The binder covers a surface of a gammaproteobacterial magnesium transporter where the exposed edge of a β-sheet runs beside a helix. In the starting design, a 65-residue minibinder, the third strand paired with that edge, while the first helix lay against the target's helix.

Target sequence, possibly a single domain of the protein: MIYLIFTPEGFAEAQADILEDKAALWINNNLLSPEQLASLSAHDINVSFLPNLIDARDEKAIIAALEYVETQSPKEEILVEYP

Starting binder: NNNNEELETRLDLIVETQAGEEFVFELPPTADAAFERFHEIKAEWERALGAPVVAWIRMYYVPVQ

Predicted complex (target, then binder):
Amino acid sequence: MIYLIFTPEGFAEAQADILEDKAALWINNNLLSPEQLASLSAHDINVSFLPNLIDARDEKAIIAALEYVETQSPKEEILVEYP
Amino acid sequence: NNNNEELETRLDLIVETQAGEEFVFELPPTADAAFERFHEIKAEWERALGAPVVAWIRMYYVPVQ
Repeated sequence: MIYLIFTPEGFAEAQADILEDKAALWINNNLLSPEQLASLSAHDINVSFLPNLIDARDEKAIIAALEYVETQSPKEEILVEYP
Repeated sequence: NNNNEELETRLDLIVETQAGEEFVFELPPTADAAFERFHEIKAEWERALGAPVVAWIRMYYVPVQ
């Protein structure tokens, strides 16, 4: 299970499920604070960063991010936030 | 067994209301068409409700049947 998240609100909403499922997380570089990243690392959550900063209002960027994550983790279920 | 079968990609739209209700809509199987349809549905729901809705897209795989 992969979570693709673009906003702090989306992360806050999914955080409990991410931890419970031991999911992989794909995010924008600037989405989470250093404290949040350290907390995820302490729970052994696999965090990956998108190669480009995604504007959550840019549908084409969201589609490109989804396709990129799919190529990196084929045949994995992906849950994509769309704010 | 799953490794021996072809898989097809499915895309679902999940809309959550502020009351916590979830509604699931099947989307077209290509990303461009799916996001176009998703945008239409989300905009209609936000207009009808007068408030933003939380929306997620689930990409998953099912055996070709």

The structures and every effect on binding described here were computed by prediction, and none was measured. Each variant was made from the running best, initially the starting design, and a substitution was carried forward only if it improved the prediction.

## Variant 1: E16D

E16D shortened the binder's Glu16, which sat on the first strand near the like-charged target Glu13. The predicted effect on binding was no change. Asp16 remained close to Glu13, so any repulsion presumably persisted.

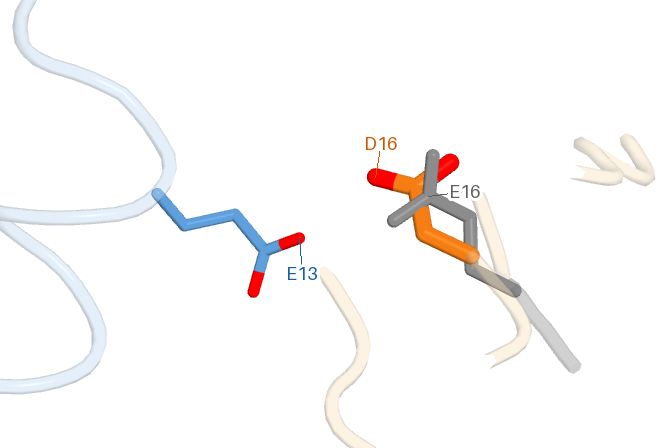
E16D beside target Glu13, with the old side chain in gray, the new one in orange and the target in blue. Here and below, any dashes link polar atoms that lie close in one sampled model; some don't hold up in repeat predictions, and the text doesn't count them.

## Variant 2: I14L

I14L replaced Ile14, a first-strand residue that only grazed target Leu79. The substitution was predicted to leave complex formation unaffected. Leucine made equally marginal contact, suggesting that the branching of this side chain mattered little.

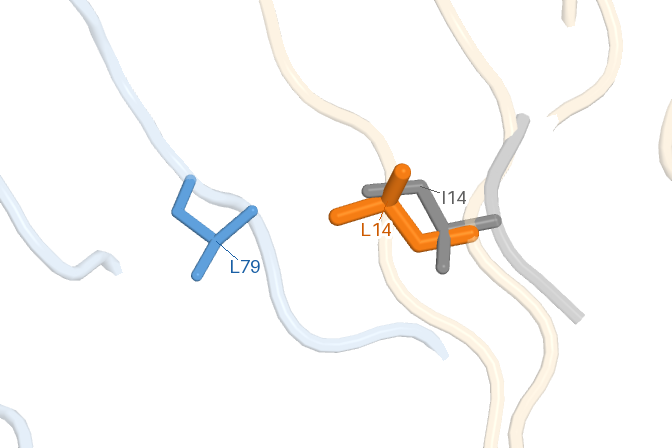
I14L shown with target Leu79.

## Variant 3: F35N

F35N removed a ring on the binder's first helix that rested against target Glu59, Ile62, Ile63, Leu66 and Tyr82. The variant was modelled to bind as well as the running best. Asn35 hydrogen-bonded to Glu59 and Tyr82, and binder Ile57 gained contact with Tyr82. These additions may have offset the lost hydrophobic packing.

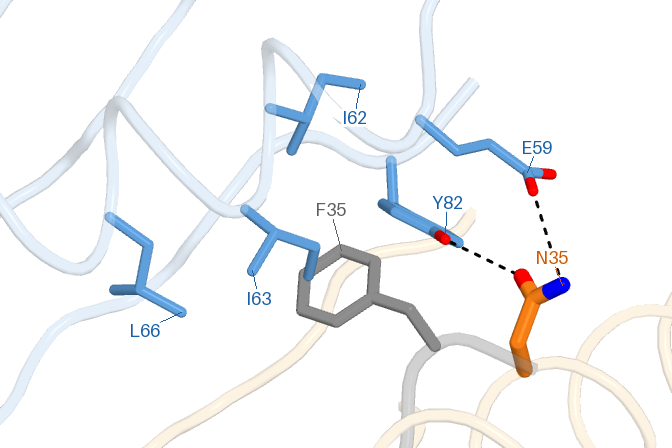
F35N among target Glu59, Ile62, Ile63, Leu66 and Tyr82.

## Variant 4: E16N

E16N took the charge off Glu16, the first-strand neighbour of target Glu13. The computed call on binding was no change. Asn16 formed a hydrogen bond to Glu13 in place of the like-charge pairing. Since glutamate, aspartate and asparagine all fared alike, this contact probably carried little weight.

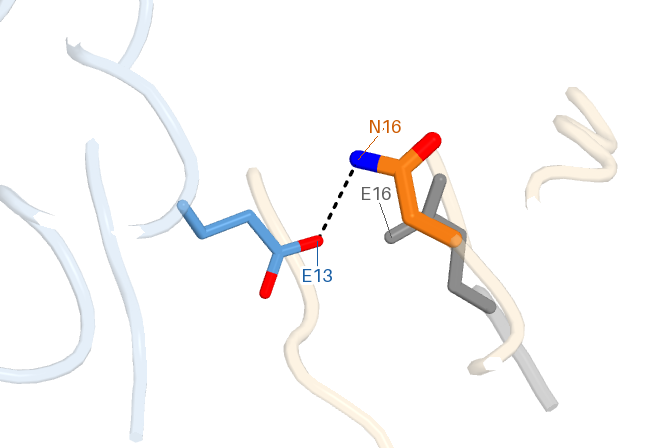
E16N next to target Glu13.

## Variant 5: E36D

E36D shortened Glu36, which brushed target Glu59 from the first helix. Complex formation was expected to be unaffected. Asp36 placed its negative charge near Glu59, and the backbone hydrogen bond between binder Ala55 and target Tyr82 disappeared. Both changes looked unfavorable, so the contacts did not explain the tolerance.

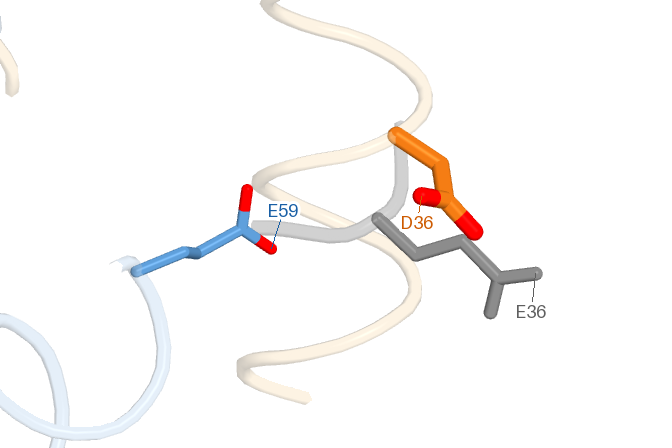
E36D shown with target Glu59.

## Variant 6: R58K

R58K altered the third strand, where Arg58 lay against target Glu77 and Leu79 and formed a salt bridge with the glutamate. The variant was predicted to be as good a binder as the running best. Lys58 kept the salt bridge and the Leu79 contact, so either long, positive side chain apparently served.

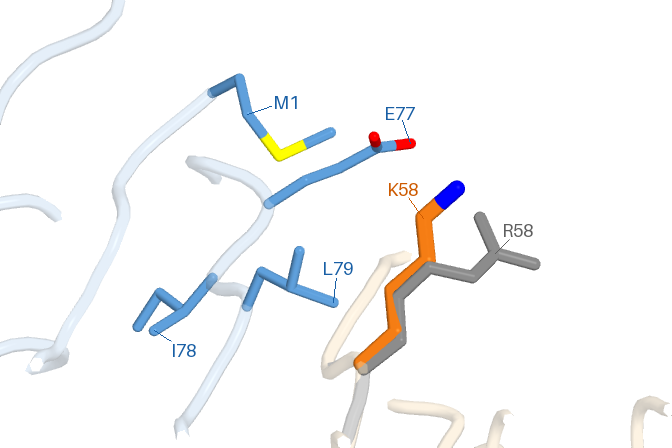
R58K with target Met1, Glu77, Ile78 and Leu79.

## Variant 7: A55G

A55G removed the methyl group of Ala55, a third-strand residue whose backbone hydrogen-bonded to that of target Tyr82. The binding prediction was unchanged. Gly55 retained the bond, as one might expect of an interaction that uses no side-chain atoms.

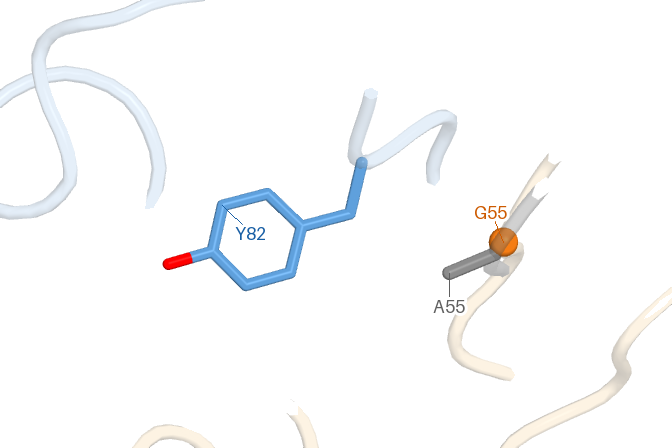
A55G beside target Tyr82.

## Variant 8: I57V

I57V trimmed Ile57, which paired with target Val80 through main-chain hydrogen bonding from the third strand. As modelled, it neither favored nor disfavored complex formation. Val57 preserved the pairing, probably because valine is also β-branched and well suited to a strand.

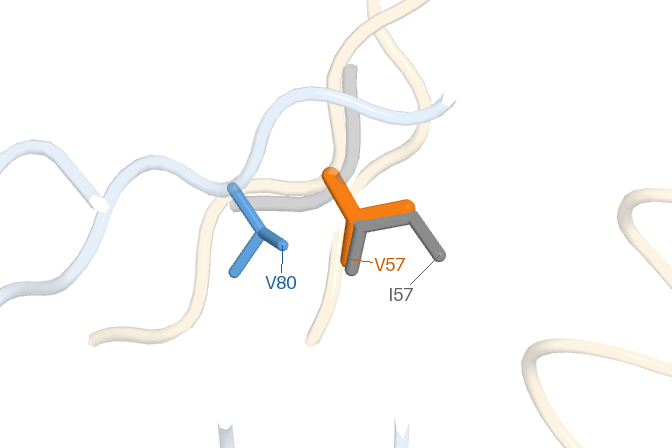
I57V alongside target Val80.

## Variant 9: D32G

D32G deleted the side chain of Asp32, which made glancing contact with target Ile63 from the first helix. In predicted binding, the variant matched the running best. Gly32 had no consistent partner on the target, and binder Met59 lost its packing against target Glu70. Neither contact appeared essential.

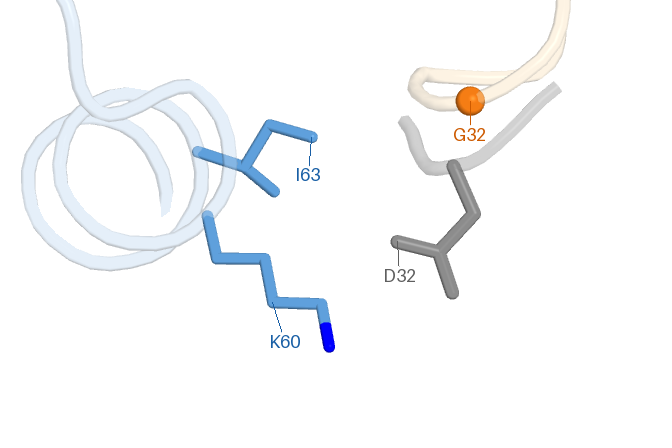
D32G with target Lys60 and Ile63.

## Variant 10: M59K

M59K introduced a charge on the third strand, where Met59 touched target Leu66, Glu70 and Ile78 and shared a backbone hydrogen bond with Ile78. The computed verdict on binding was no change. Lys59 added a salt bridge to Glu70 and lost the packing against Ile78, keeping the other contacts. The exchange may simply have balanced out.

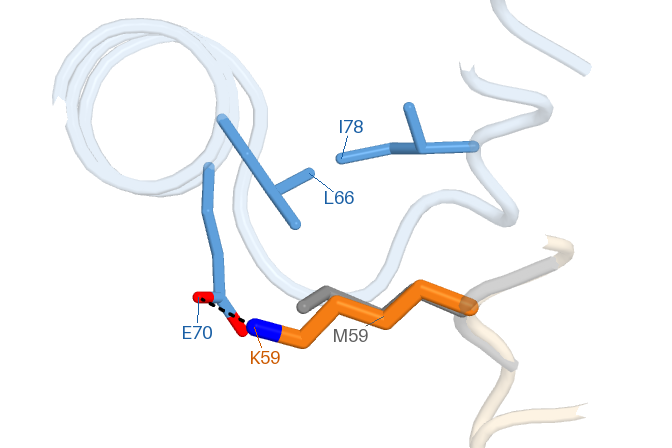
M59K among target Leu66, Glu70 and Ile78.

## Variant 11: A31I

A31I enlarged Ala31, a first-helix residue that scarcely reached target Ile63 and Glu67. The substitution was predicted to favor complex formation, and this variant became the running best. Ile31 settled against Ile63 and Leu66 on the target's helix, although binder Met59 lost its side-chain contact with target Ile78. The larger aliphatic group probably buried hydrophobic surface that alanine was too short to cover.

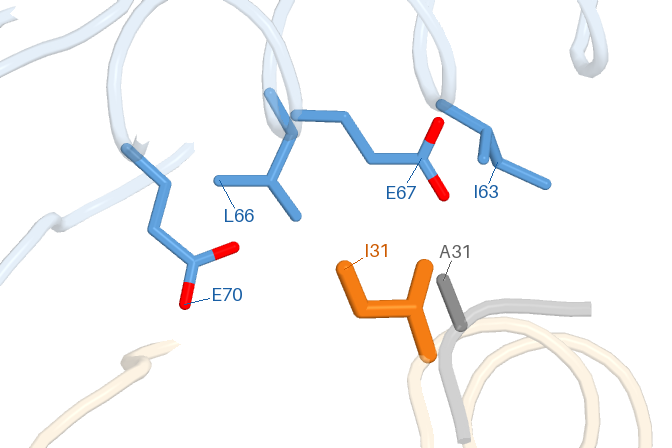
A31I with target Ile63, Leu66, Glu67 and Glu70.

## Variant 12: Y61V

Y61V, made with Ile31 now in place, replaced a third-strand tyrosine that hydrogen-bonded to target Glu70 and leaned on Lys75 and Glu76. The variant was expected to bind about as well as the running best. Val61 kept only the Lys75 contact, which suggested that the ring and its hydroxyl contributed little overall.

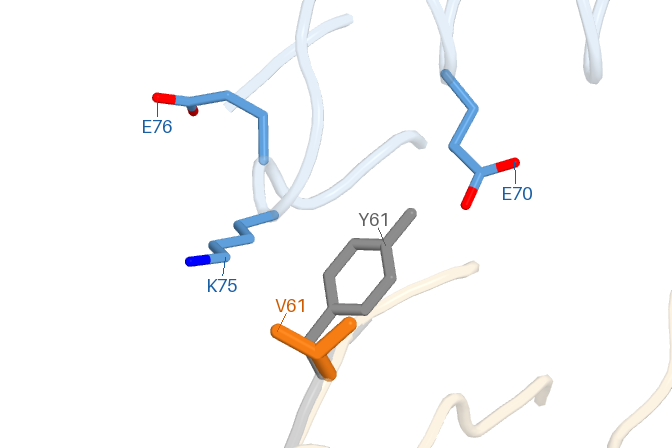
Y61V near target Glu70, Lys75 and Glu76.

## Variant 13: F35W

F35W enlarged the first-helix ring that, in the running best, contacted target Glu59, Ile62, Ile63 and Tyr82. The predicted result for binding was neither gain nor loss. Trp35 lay against target Glu59, Ile63 and Leu66, while binder Met59 lost contact with target Glu70. Taken with the asparagine result, this suggested that position 35 could engage the target in several roughly equivalent ways.

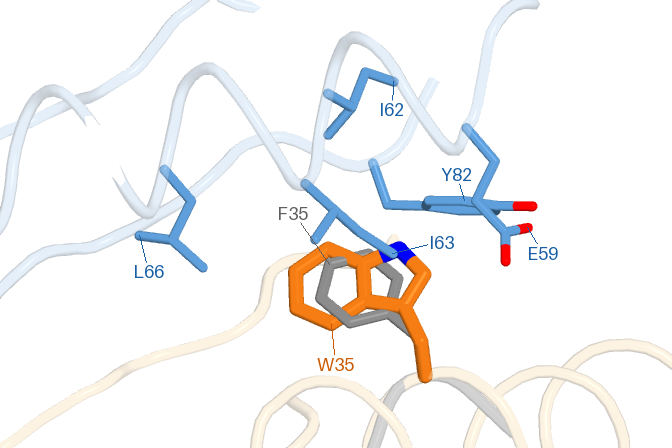
F35W among target Glu59, Ile62, Ile63, Leu66 and Tyr82.

## Variant 14: Q18A

Q18A truncated Gln18, a binder loop residue with no persistent contact to the target. Complex formation was computed to be unaffected. Ala18 also stayed clear of the target, the likely reason the change did not register.

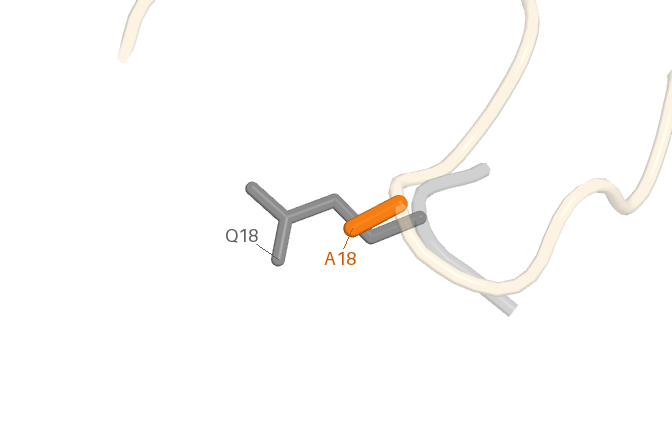
Q18A, with no target residue close enough to be drawn.

## Variant 15: F38A

F38A removed the ring of Phe38, which rested on target Tyr82 from the first helix. The variant was predicted to be a far better binder than the running best, and took its place.

Ala38 still touched Tyr82, and the binder's Ala55 and Ile57 now packed against it too. Binder His39 gave up its packing on Tyr82 and a hydrogen bond to target Glu59, but gained a backbone hydrogen bond to Tyr82. A plausible reading is that the phenylalanine had crowded the tyrosine, whereas alanine let it seat between the binder's helix and strand.

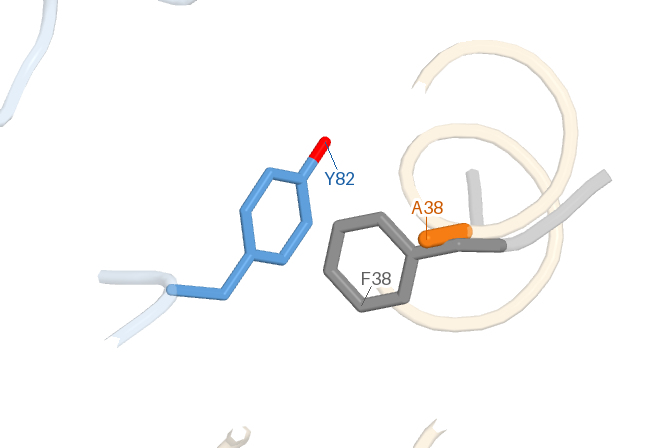
F38A beside target Tyr82.

## Variant 16: K42R

K42R, made on the design carrying Ile31 and Ala38, replaced a first-helix lysine that lay against target Tyr82. The computed call on binding was a loss, and Lys42 stayed. Arg42 contacted target Tyr82 and Pro83 and hydrogen-bonded to the backbone of both. These added contacts did not explain the result, though the bulkier guanidinium group may have fitted less comfortably beside the tyrosine.

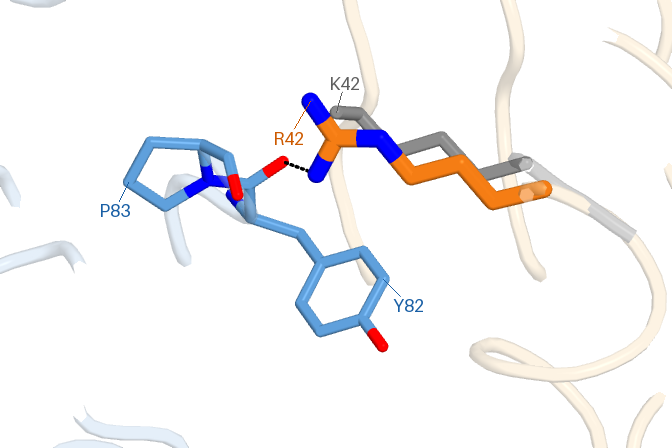
K42R with target Tyr82 and Pro83.

## Variant 17: K42M

K42M exchanged the same lysine, the helical neighbour of target Tyr82, for an uncharged residue of similar shape. It was predicted to disfavor complex formation and was not kept. Met42 still touched Tyr82, so packing alone seemed insufficient. Because arginine also fared worse, the site may prefer lysine's combination of a slender chain and a compact positive tip.

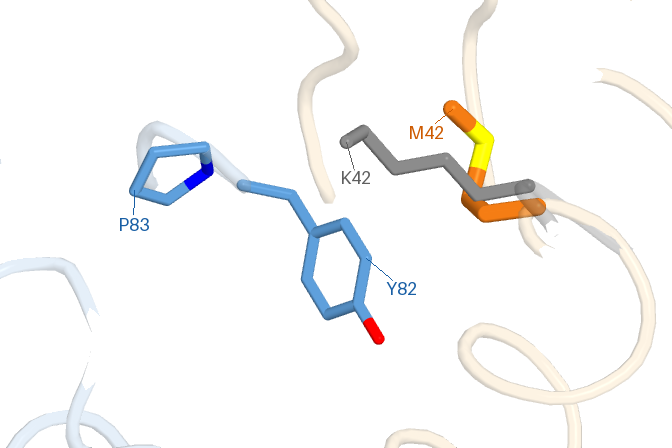
K42M with target Tyr82 and Pro83.

## The best design

The best design overall carried A31I and F38A, and was predicted to bind far better than the start.

Final binder: NNNNEELETRLDLIVETQAGEEFVFELPPTIDAAFERAHEIKAEWERALGAPVVAWIRMYYVPVQ

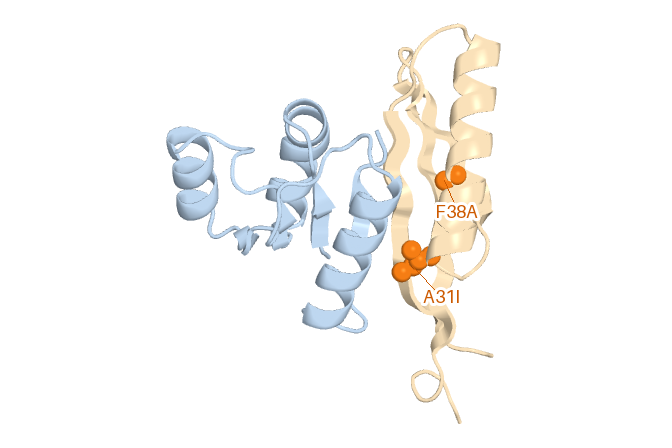
The whole final complex, with the target in pale blue, the binder in pale orange and the side chains changed by A31I and F38A as orange spheres.

## What the target wants from a binder

The predictions favor a binder that extends the target's sheet and lays a closely fitting helix beside it. In the best design, binder residues 55, 57 and 59 made backbone hydrogen bonds to target Tyr82, Val80 and Ile78, respectively, and these bonds survived the substitution tried at each position. Binder Trp56 covered target Ile5, Gly10, Ala14 and Leu79 through Glu81, but was never varied, so its importance rests on the modelled structure alone. At binder position 58, either arginine or lysine supplied the salt bridge to target Glu77.

The clearest preferences lay on the binder's helix. The predictions favor a substantial aliphatic side chain such as isoleucine at position 31, against target Ile63 and Leu66. Around target Tyr82, they favor lysine at position 42 and, most strongly, a small residue such as alanine at 38. Position 35 touched much of the site but accepted phenylalanine, tryptophan or asparagine.

The predictions argue against a bulky ring at 38 and against arginine or methionine at 42. They also give little reason to add polar contacts for their own sake, since a new hydrogen bond to target Glu13 and a new salt bridge to target Glu70 each brought no net gain. What they favor is covering the hydrophobic patch on the target's helix while leaving room for its Tyr82.